# Fitting an antibody to a glutaredoxin domain

How do you grip a surface that mixes acidic side chains with exposed greasy ones? Carboxylates are costly to pull out of water unless they get a polar partner, while hydrophobic groups need a close fit. That is the problem posed by this site on a glutaredoxin domain-containing protein from Chloroflexota, and our binder is an antibody Fv. All the structures and binding effects here are computed, not measured.

Target: MITVFTHPECEYSKMLIDDLEESGENFQNIDLLVDPEFWNSVENVCKGNRMTPLTVYEDGSHQVGYNGVASKF

Starting Fv: VH: EVQLVQSGAEVKKPGASVKVSCKASGYTFTGHYIHWVRQAPGQGLEWIGGIYPETGLTFYRRKFQGRVTMTADTSTSTVYMELSSLRSEDTAVYYCARFDRRNAAADYWGQGTLVTVSS VL: DVQVTQSPSSLSASVGDRVTITCRSSESLLNNSGTNRLSWYLHKPGKAPQLLIYEASNRASGVPDRFSGSGSGTDFTLTISSLQPEDFATYYCQQTLLLLQTFGQGTKVEIK

The prefixes H: and L: mark the binder's heavy and light chains, and unprefixed residues belong to the target. Numbering runs sequentially along each chain.

At the start, CDR-H2 lies against the target helix carrying Ser41 and Val45, and a run of leucines in CDR-L3 meets Met1, Phe5, Gln28 and Phe38. Binder arginines face Asp35, Glu58 and Asp59. Each candidate is built on the best design so far and compared with it.

1. The first candidate is H:p.Arg101Lys + L:p.Asn31Pro + L:p.Leu99Phe. H:Arg101 rests against Asp59 and hydrogen-bonds to its backbone, L:Asn31 bonds to Glu58, and L:Leu99 touches Phe5. This variant is predicted to bind less strongly, so it is dropped. Its placement on the target is uncertain, and no single edit can be blamed.

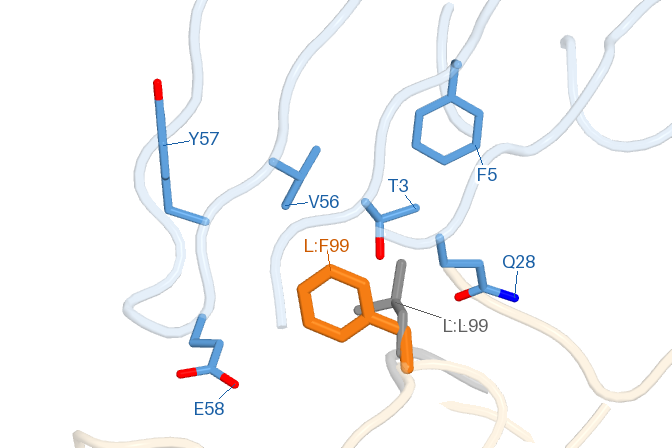
L:p.Leu99Phe near Thr3, Phe5 and Gln28, with the old side chain gray, the new one orange and target residues blue. In every panel, a dashed line is a polar contact in that particular model; the discussion ignores those that don't recur across predictions.

2. H:p.Arg101Gln puts a neutral amide in place of the CDR-H3 arginine that contacts Asp59. The predicted grip on the target loosens, and the arginine stays. No reliable bound structure emerges, but lost reach or lost positive charge could matter beside an acidic loop.

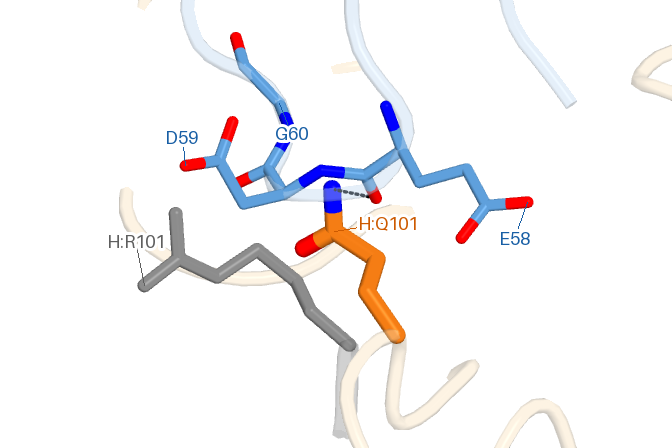
H:p.Arg101Gln beside Glu58, Asp59 and Gly60.

3. H:p.Arg101Leu makes that same partner of Asp59 hydrophobic. The way I read the prediction, this is a loss for binding, and we keep the start. The geometry is again unsettled. Like glutamine, leucine is shorter and uncharged, which suggests that this spot prefers a long, basic side chain.

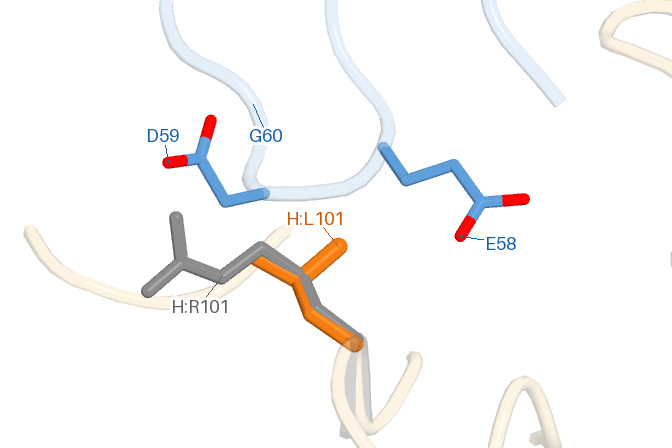
H:p.Arg101Leu laid onto the earlier design's pose, with Glu58, Asp59 and Gly60.

4. Next is H:p.Tyr52Phe + L:p.Asn31Asp + L:p.Gln101Lys. H:Tyr52 lies against Gly60, L:Asn31 bonds to Glu58, and L:Gln101 has no lasting target contact. The prediction: binding down versus the best design so far, which stands. An aspartate might repel Glu58, but with combined edits and no trustworthy pose, that is a guess.

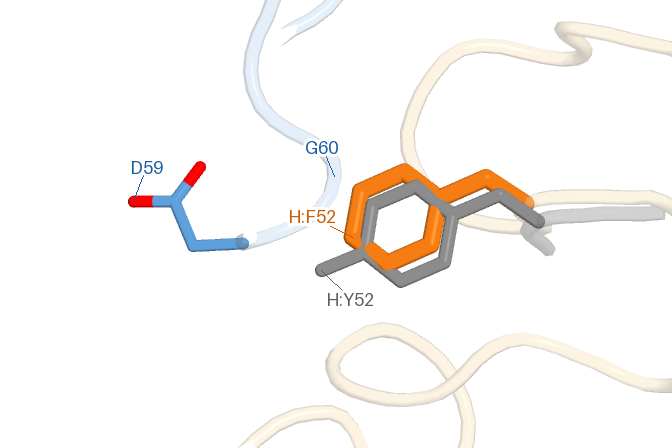
H:p.Tyr52Phe beside Asp59 and Gly60.

5. L:p.Asn32Ser shortens a CDR-L1 residue that hydrogen-bonds to the backbone of Asn26. Per the model, it probably lowers affinity for the target, so it is set aside. The complex is too uncertain for its contacts to explain why.

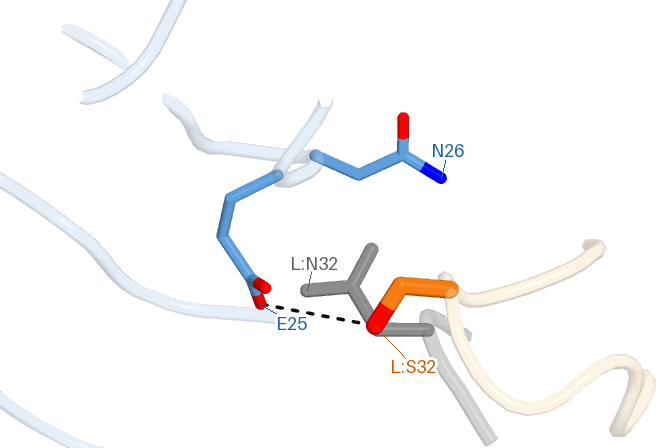
L:p.Asn32Ser beside Glu25 and Asn26.

6. H:p.Thr55Ser + L:p.Asn32Ser + L:p.Leu97Lys changes the residues touching His62, Asn26 and Met1, respectively. This variant is expected to bind about as strongly as the start, which stays. L:Ser32 bonds to Glu25 and touches Asn26, and the L:Leu99 backbone gains a bond to Gln28. Meanwhile H:Ser55 only grazes the target, L:Lys97 touches Met1 without the former backbone bond, and H:Gln65 loses its bond to Asn40. Gains and losses may cancel, and the serine's effect may depend on its company.

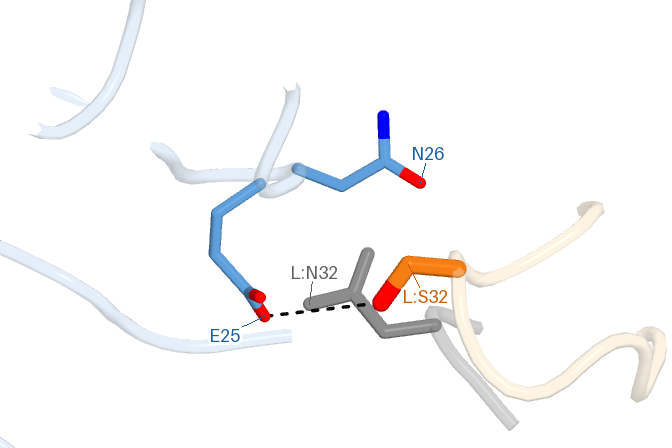
L:p.Asn32Ser in this combination, with Glu25 and Asn26.

7. L:p.Leu98Asn replaces a CDR-L3 leucine lying against Met1 and Gln28. The modelled grip neither tightens nor loosens, and the edit is not kept. Asparagine retains Gln28 and gives up Met1, so a greasy side chain seems dispensable here.

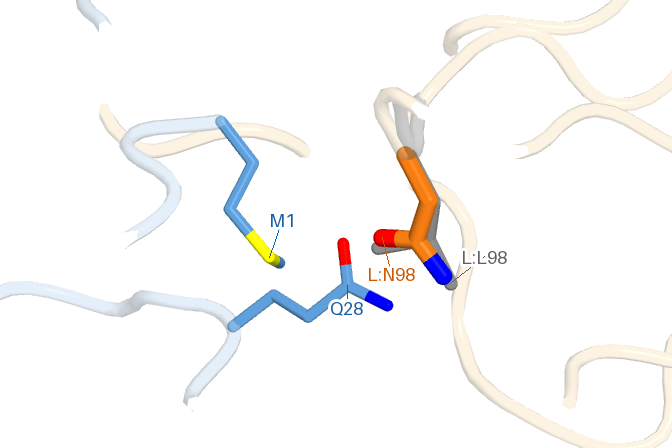
L:p.Leu98Asn beside Met1 and Gln28.

8. H:p.Phe99Val shrinks a CDR-H3 residue with no persistent target contact. As I see the prediction, it is a large gain for binding, and this becomes the best design so far. Valine makes no regular contact either. Elsewhere, H:Tyr33 gains a hydrogen bond to the Tyr57 backbone, while H:Thr55 and H:Arg101 lose their close packing with His62 and Asp59. The benefit is probably indirect: removing the ring may let neighbouring loops settle differently.

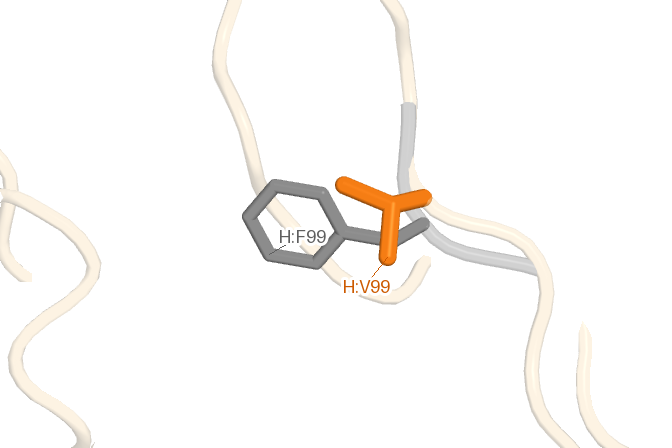
H:p.Phe99Val, with no target residue close enough to draw.

9. L:p.Leu100Val trims the CDR-L3 leucine that sits against Phe38. The prediction: binding far down versus the best design so far, so leucine stays. Valine still touches Phe38 and H:Arg101 regains its packing with Asp59, but H:Tyr33 loses both Tyr57 and Gly60. Reaching the ring with a shorter side chain may shift the whole Fv.

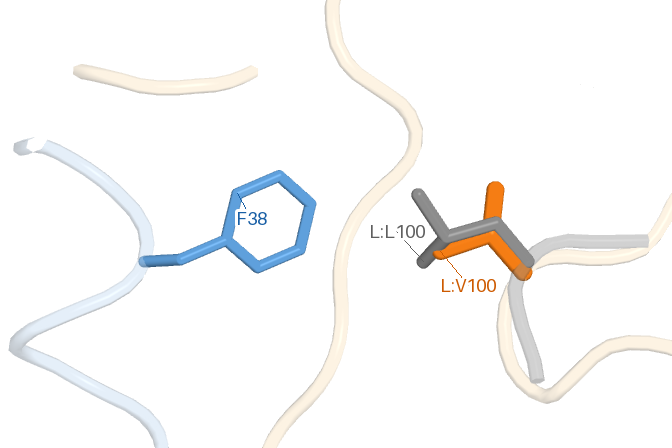
L:p.Leu100Val beside Phe38.

10. L:p.Ser33Asn alters a CDR-L1 position with no stable hold on the target. Per the model, it probably boosts affinity, and it is carried forward. The asparagine finds no steady partner itself, but L:Asn31 gains a hydrogen bond to the Met1 backbone, and the L:Leu99 backbone gains one to Gln28. The edit may favor a better arrangement of the light-chain loops.

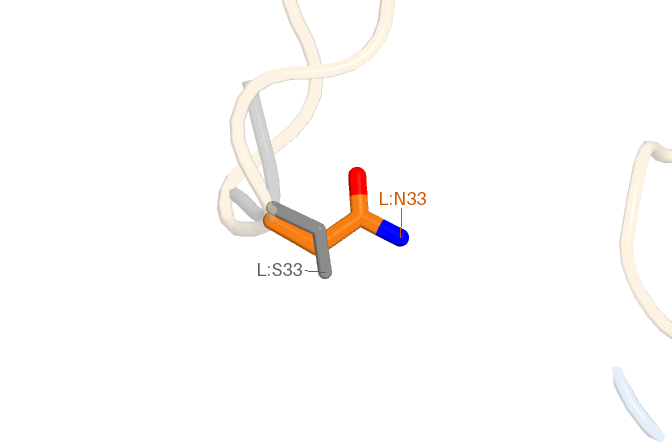
L:p.Ser33Asn, with no target residue near enough to show.

11. Now comes H:p.Gly56Lys + H:p.Leu57Ile + L:p.Asn32Arg. The H:Gly56 backbone bonds to Asn44, H:Leu57 nestles among Ser41, Val45 and Val56, and L:Asn32 bonds to Glu25 and Asn26. The variant is predicted to bind far less strongly and is discarded. It has no dependable pose. Losing glycine's flexibility or adding a branch near the backbone could distort CDR-H2, though the bulky arginine may also be responsible.

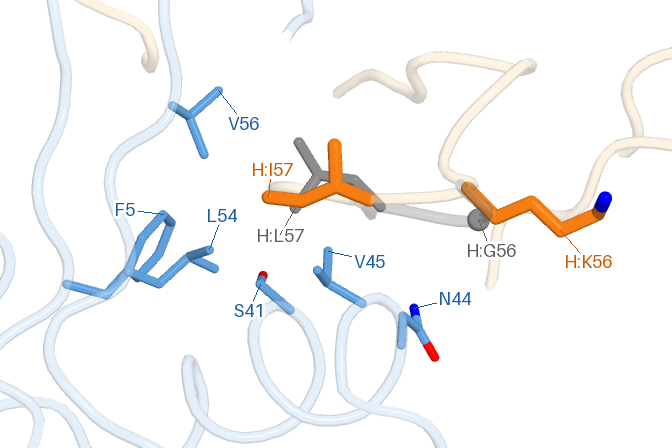
H:p.Leu57Ile + H:p.Gly56Lys near Ser41, Asn44, Val45 and Val56.

12. L:p.Leu100Asp turns the partner of Phe38 into an acid. The computed grip loosens sharply, and leucine is retained. The new contacts cannot be established, but a carboxylate is a poor match for a nonpolar ring. Together with the valine result, this suggests that both length and hydrophobicity matter.

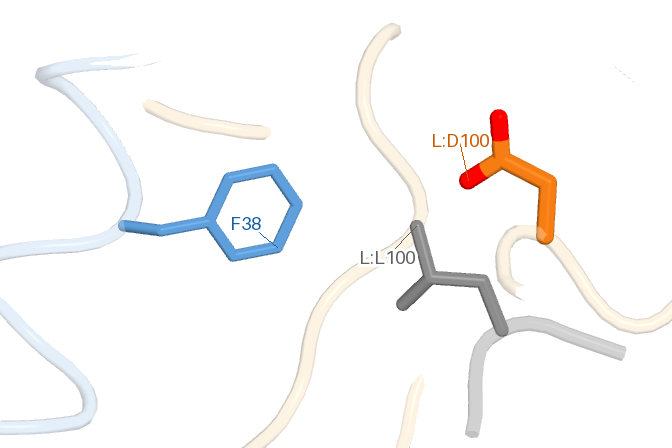
L:p.Leu100Asp laid onto the earlier design's pose, beside Phe38.

13. In H:p.Arg101Lys + L:p.Asn32Ser + L:p.Leu98Glu, the outgoing arginine forms a salt bridge with Asp59, the asparagine bonds to Glu25 and Asn26, and the leucine touches Gln28. I read this as a predicted gain for binding, and all three edits join the best design so far. L:Ser32 hydrogen-bonds with Asn26 through both backbone and side chain, and L:Glu98 keeps the Gln28 contact. H:Lys101 only brushes Glu58 and Asp59, and L:Asn31 loses its bonds to Met1 and Glu58. Closer pairing with Asn26 may outweigh these losses while lysine preserves the charge. Still, serine alone fared worse in candidate 5, so the credit belongs to the combination.

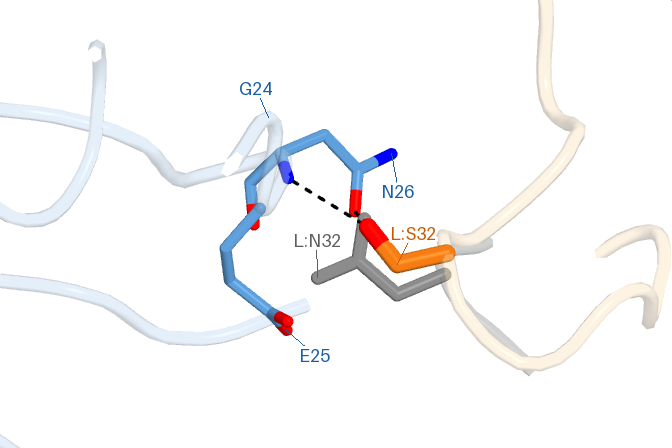
L:p.Asn32Ser with Gly24, Glu25 and Asn26.

14. H:p.Leu57Phe + H:p.Val99Thr + L:p.Asn31Asp replaces the leucine among Ser41, Val45 and Val56, a valine without steady target contact, and an asparagine skimming Met1, Asn26 and Glu58. The prediction: binding far down versus the best design so far, which is unchanged. H:Phe57 adds contact with Phe5, H:Thr99 has no regular partner, and L:Asp31 just grazes Asn26. L:Ser32 loses its side-chain bonds to Asn26. Crowding, added polarity within CDR-H3 and acid repulsion are all plausible causes.

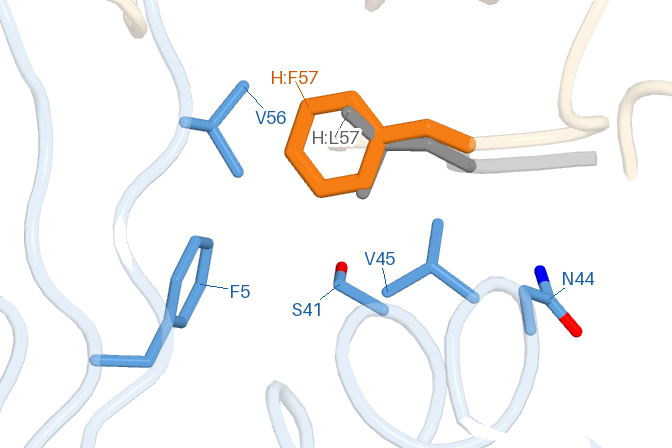
H:p.Leu57Phe among Phe5, Ser41, Asn44, Val45 and Val56.

15. H:p.Tyr33Arg + H:p.Tyr52Arg + H:p.Thr55Val replaces both tyrosines lying against Gly60, including the one bonded to Tyr57, and a threonine that lightly touches Asn44, Val45 and His62. Per the model, it probably lowers affinity greatly, and it is dropped. No convincing pose results. Extra positive charge may be no substitute for rings that fit against the target's backbone, though these edits are not tested separately.

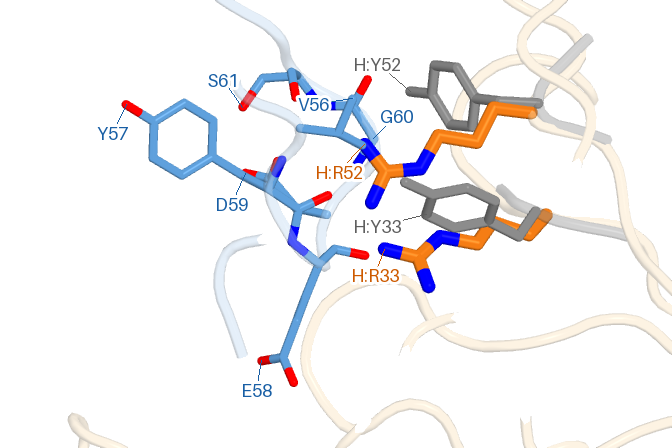
H:p.Tyr33Arg + H:p.Tyr52Arg laid onto the earlier design's pose, beside Val56 through Ser61.

16. L:p.Thr96Lys puts a long, basic side chain at a CDR-L3 position in faint contact with Glu58. The variant is expected to bind much less strongly, so threonine stays. Lysine also only skims Glu58 and forms no salt bridge. The contacts do not explain so large a loss.

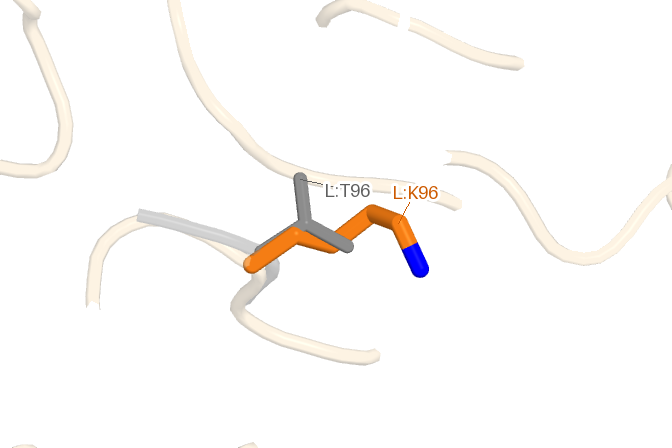
L:p.Thr96Lys, with no target residue close enough to draw.

The best design overall is candidate 13, predicted to bind far better than the start and modelled with a confident interface. It carries H:p.Phe99Val + H:p.Arg101Lys + L:p.Asn32Ser + L:p.Ser33Asn + L:p.Leu98Glu.

Final Fv: VH: EVQLVQSGAEVKKPGASVKVSCKASGYTFTGHYIHWVRQAPGQGLEWIGGIYPETGLTFYRRKFQGRVTMTADTSTSTVYMELSSLRSEDTAVYYCARVDKRNAAADYWGQGTLVTVSS VL: DVQVTQSPSSLSASVGDRVTITCRSSESLLNSNGTNRLSWYLHKPGKAPQLLIYEASNRASGVPDRFSGSGSGTDFTLTISSLQPEDFATYYCQQTLELLQTFGQGTKVEIK

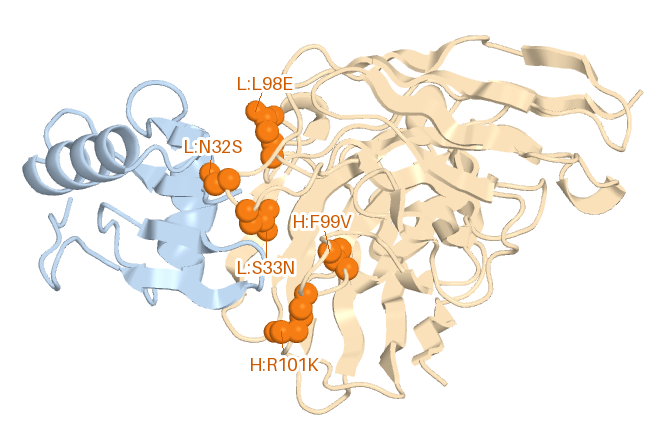
The final complex, with the target pale blue, the binder pale orange and side chains that differ from the start as orange spheres.

So what does this target want? The predictions favor a closely fitted set of hydrophobic and aromatic contacts. The clearest case is L:Leu100 against Phe38. Alongside it, the favored design keeps L:Leu97 on Met1, L:Leu99 on Thr3, H:Leu57 among Ser41, Val45 and Val56, and H:Tyr33 and H:Tyr52 on Gly60.

Around these, the predictions favor well-placed polar groups. H:Gly56 and H:Thr58 hydrogen-bond to the target helix, H:Tyr33 to the Tyr57 backbone, and CDR-L1 to Asn26, where L:Ser32 is favored only in combination with other edits. H:Arg62 pairs with Asp35 and Glu37, and L:Arg37 with Glu58, although neither arginine is varied here. L:98 tolerates a polar side chain. Behind the contacts, the compact H:Val99 and the polar L:Asn33 appear to help indirectly.

The predictions argue against a neutral glutamine or leucine at H:101, a shorter or acidic residue at L:100, a bulky phenylalanine at H:99, and adding positive charge, as at L:96, merely because an acid is nearby.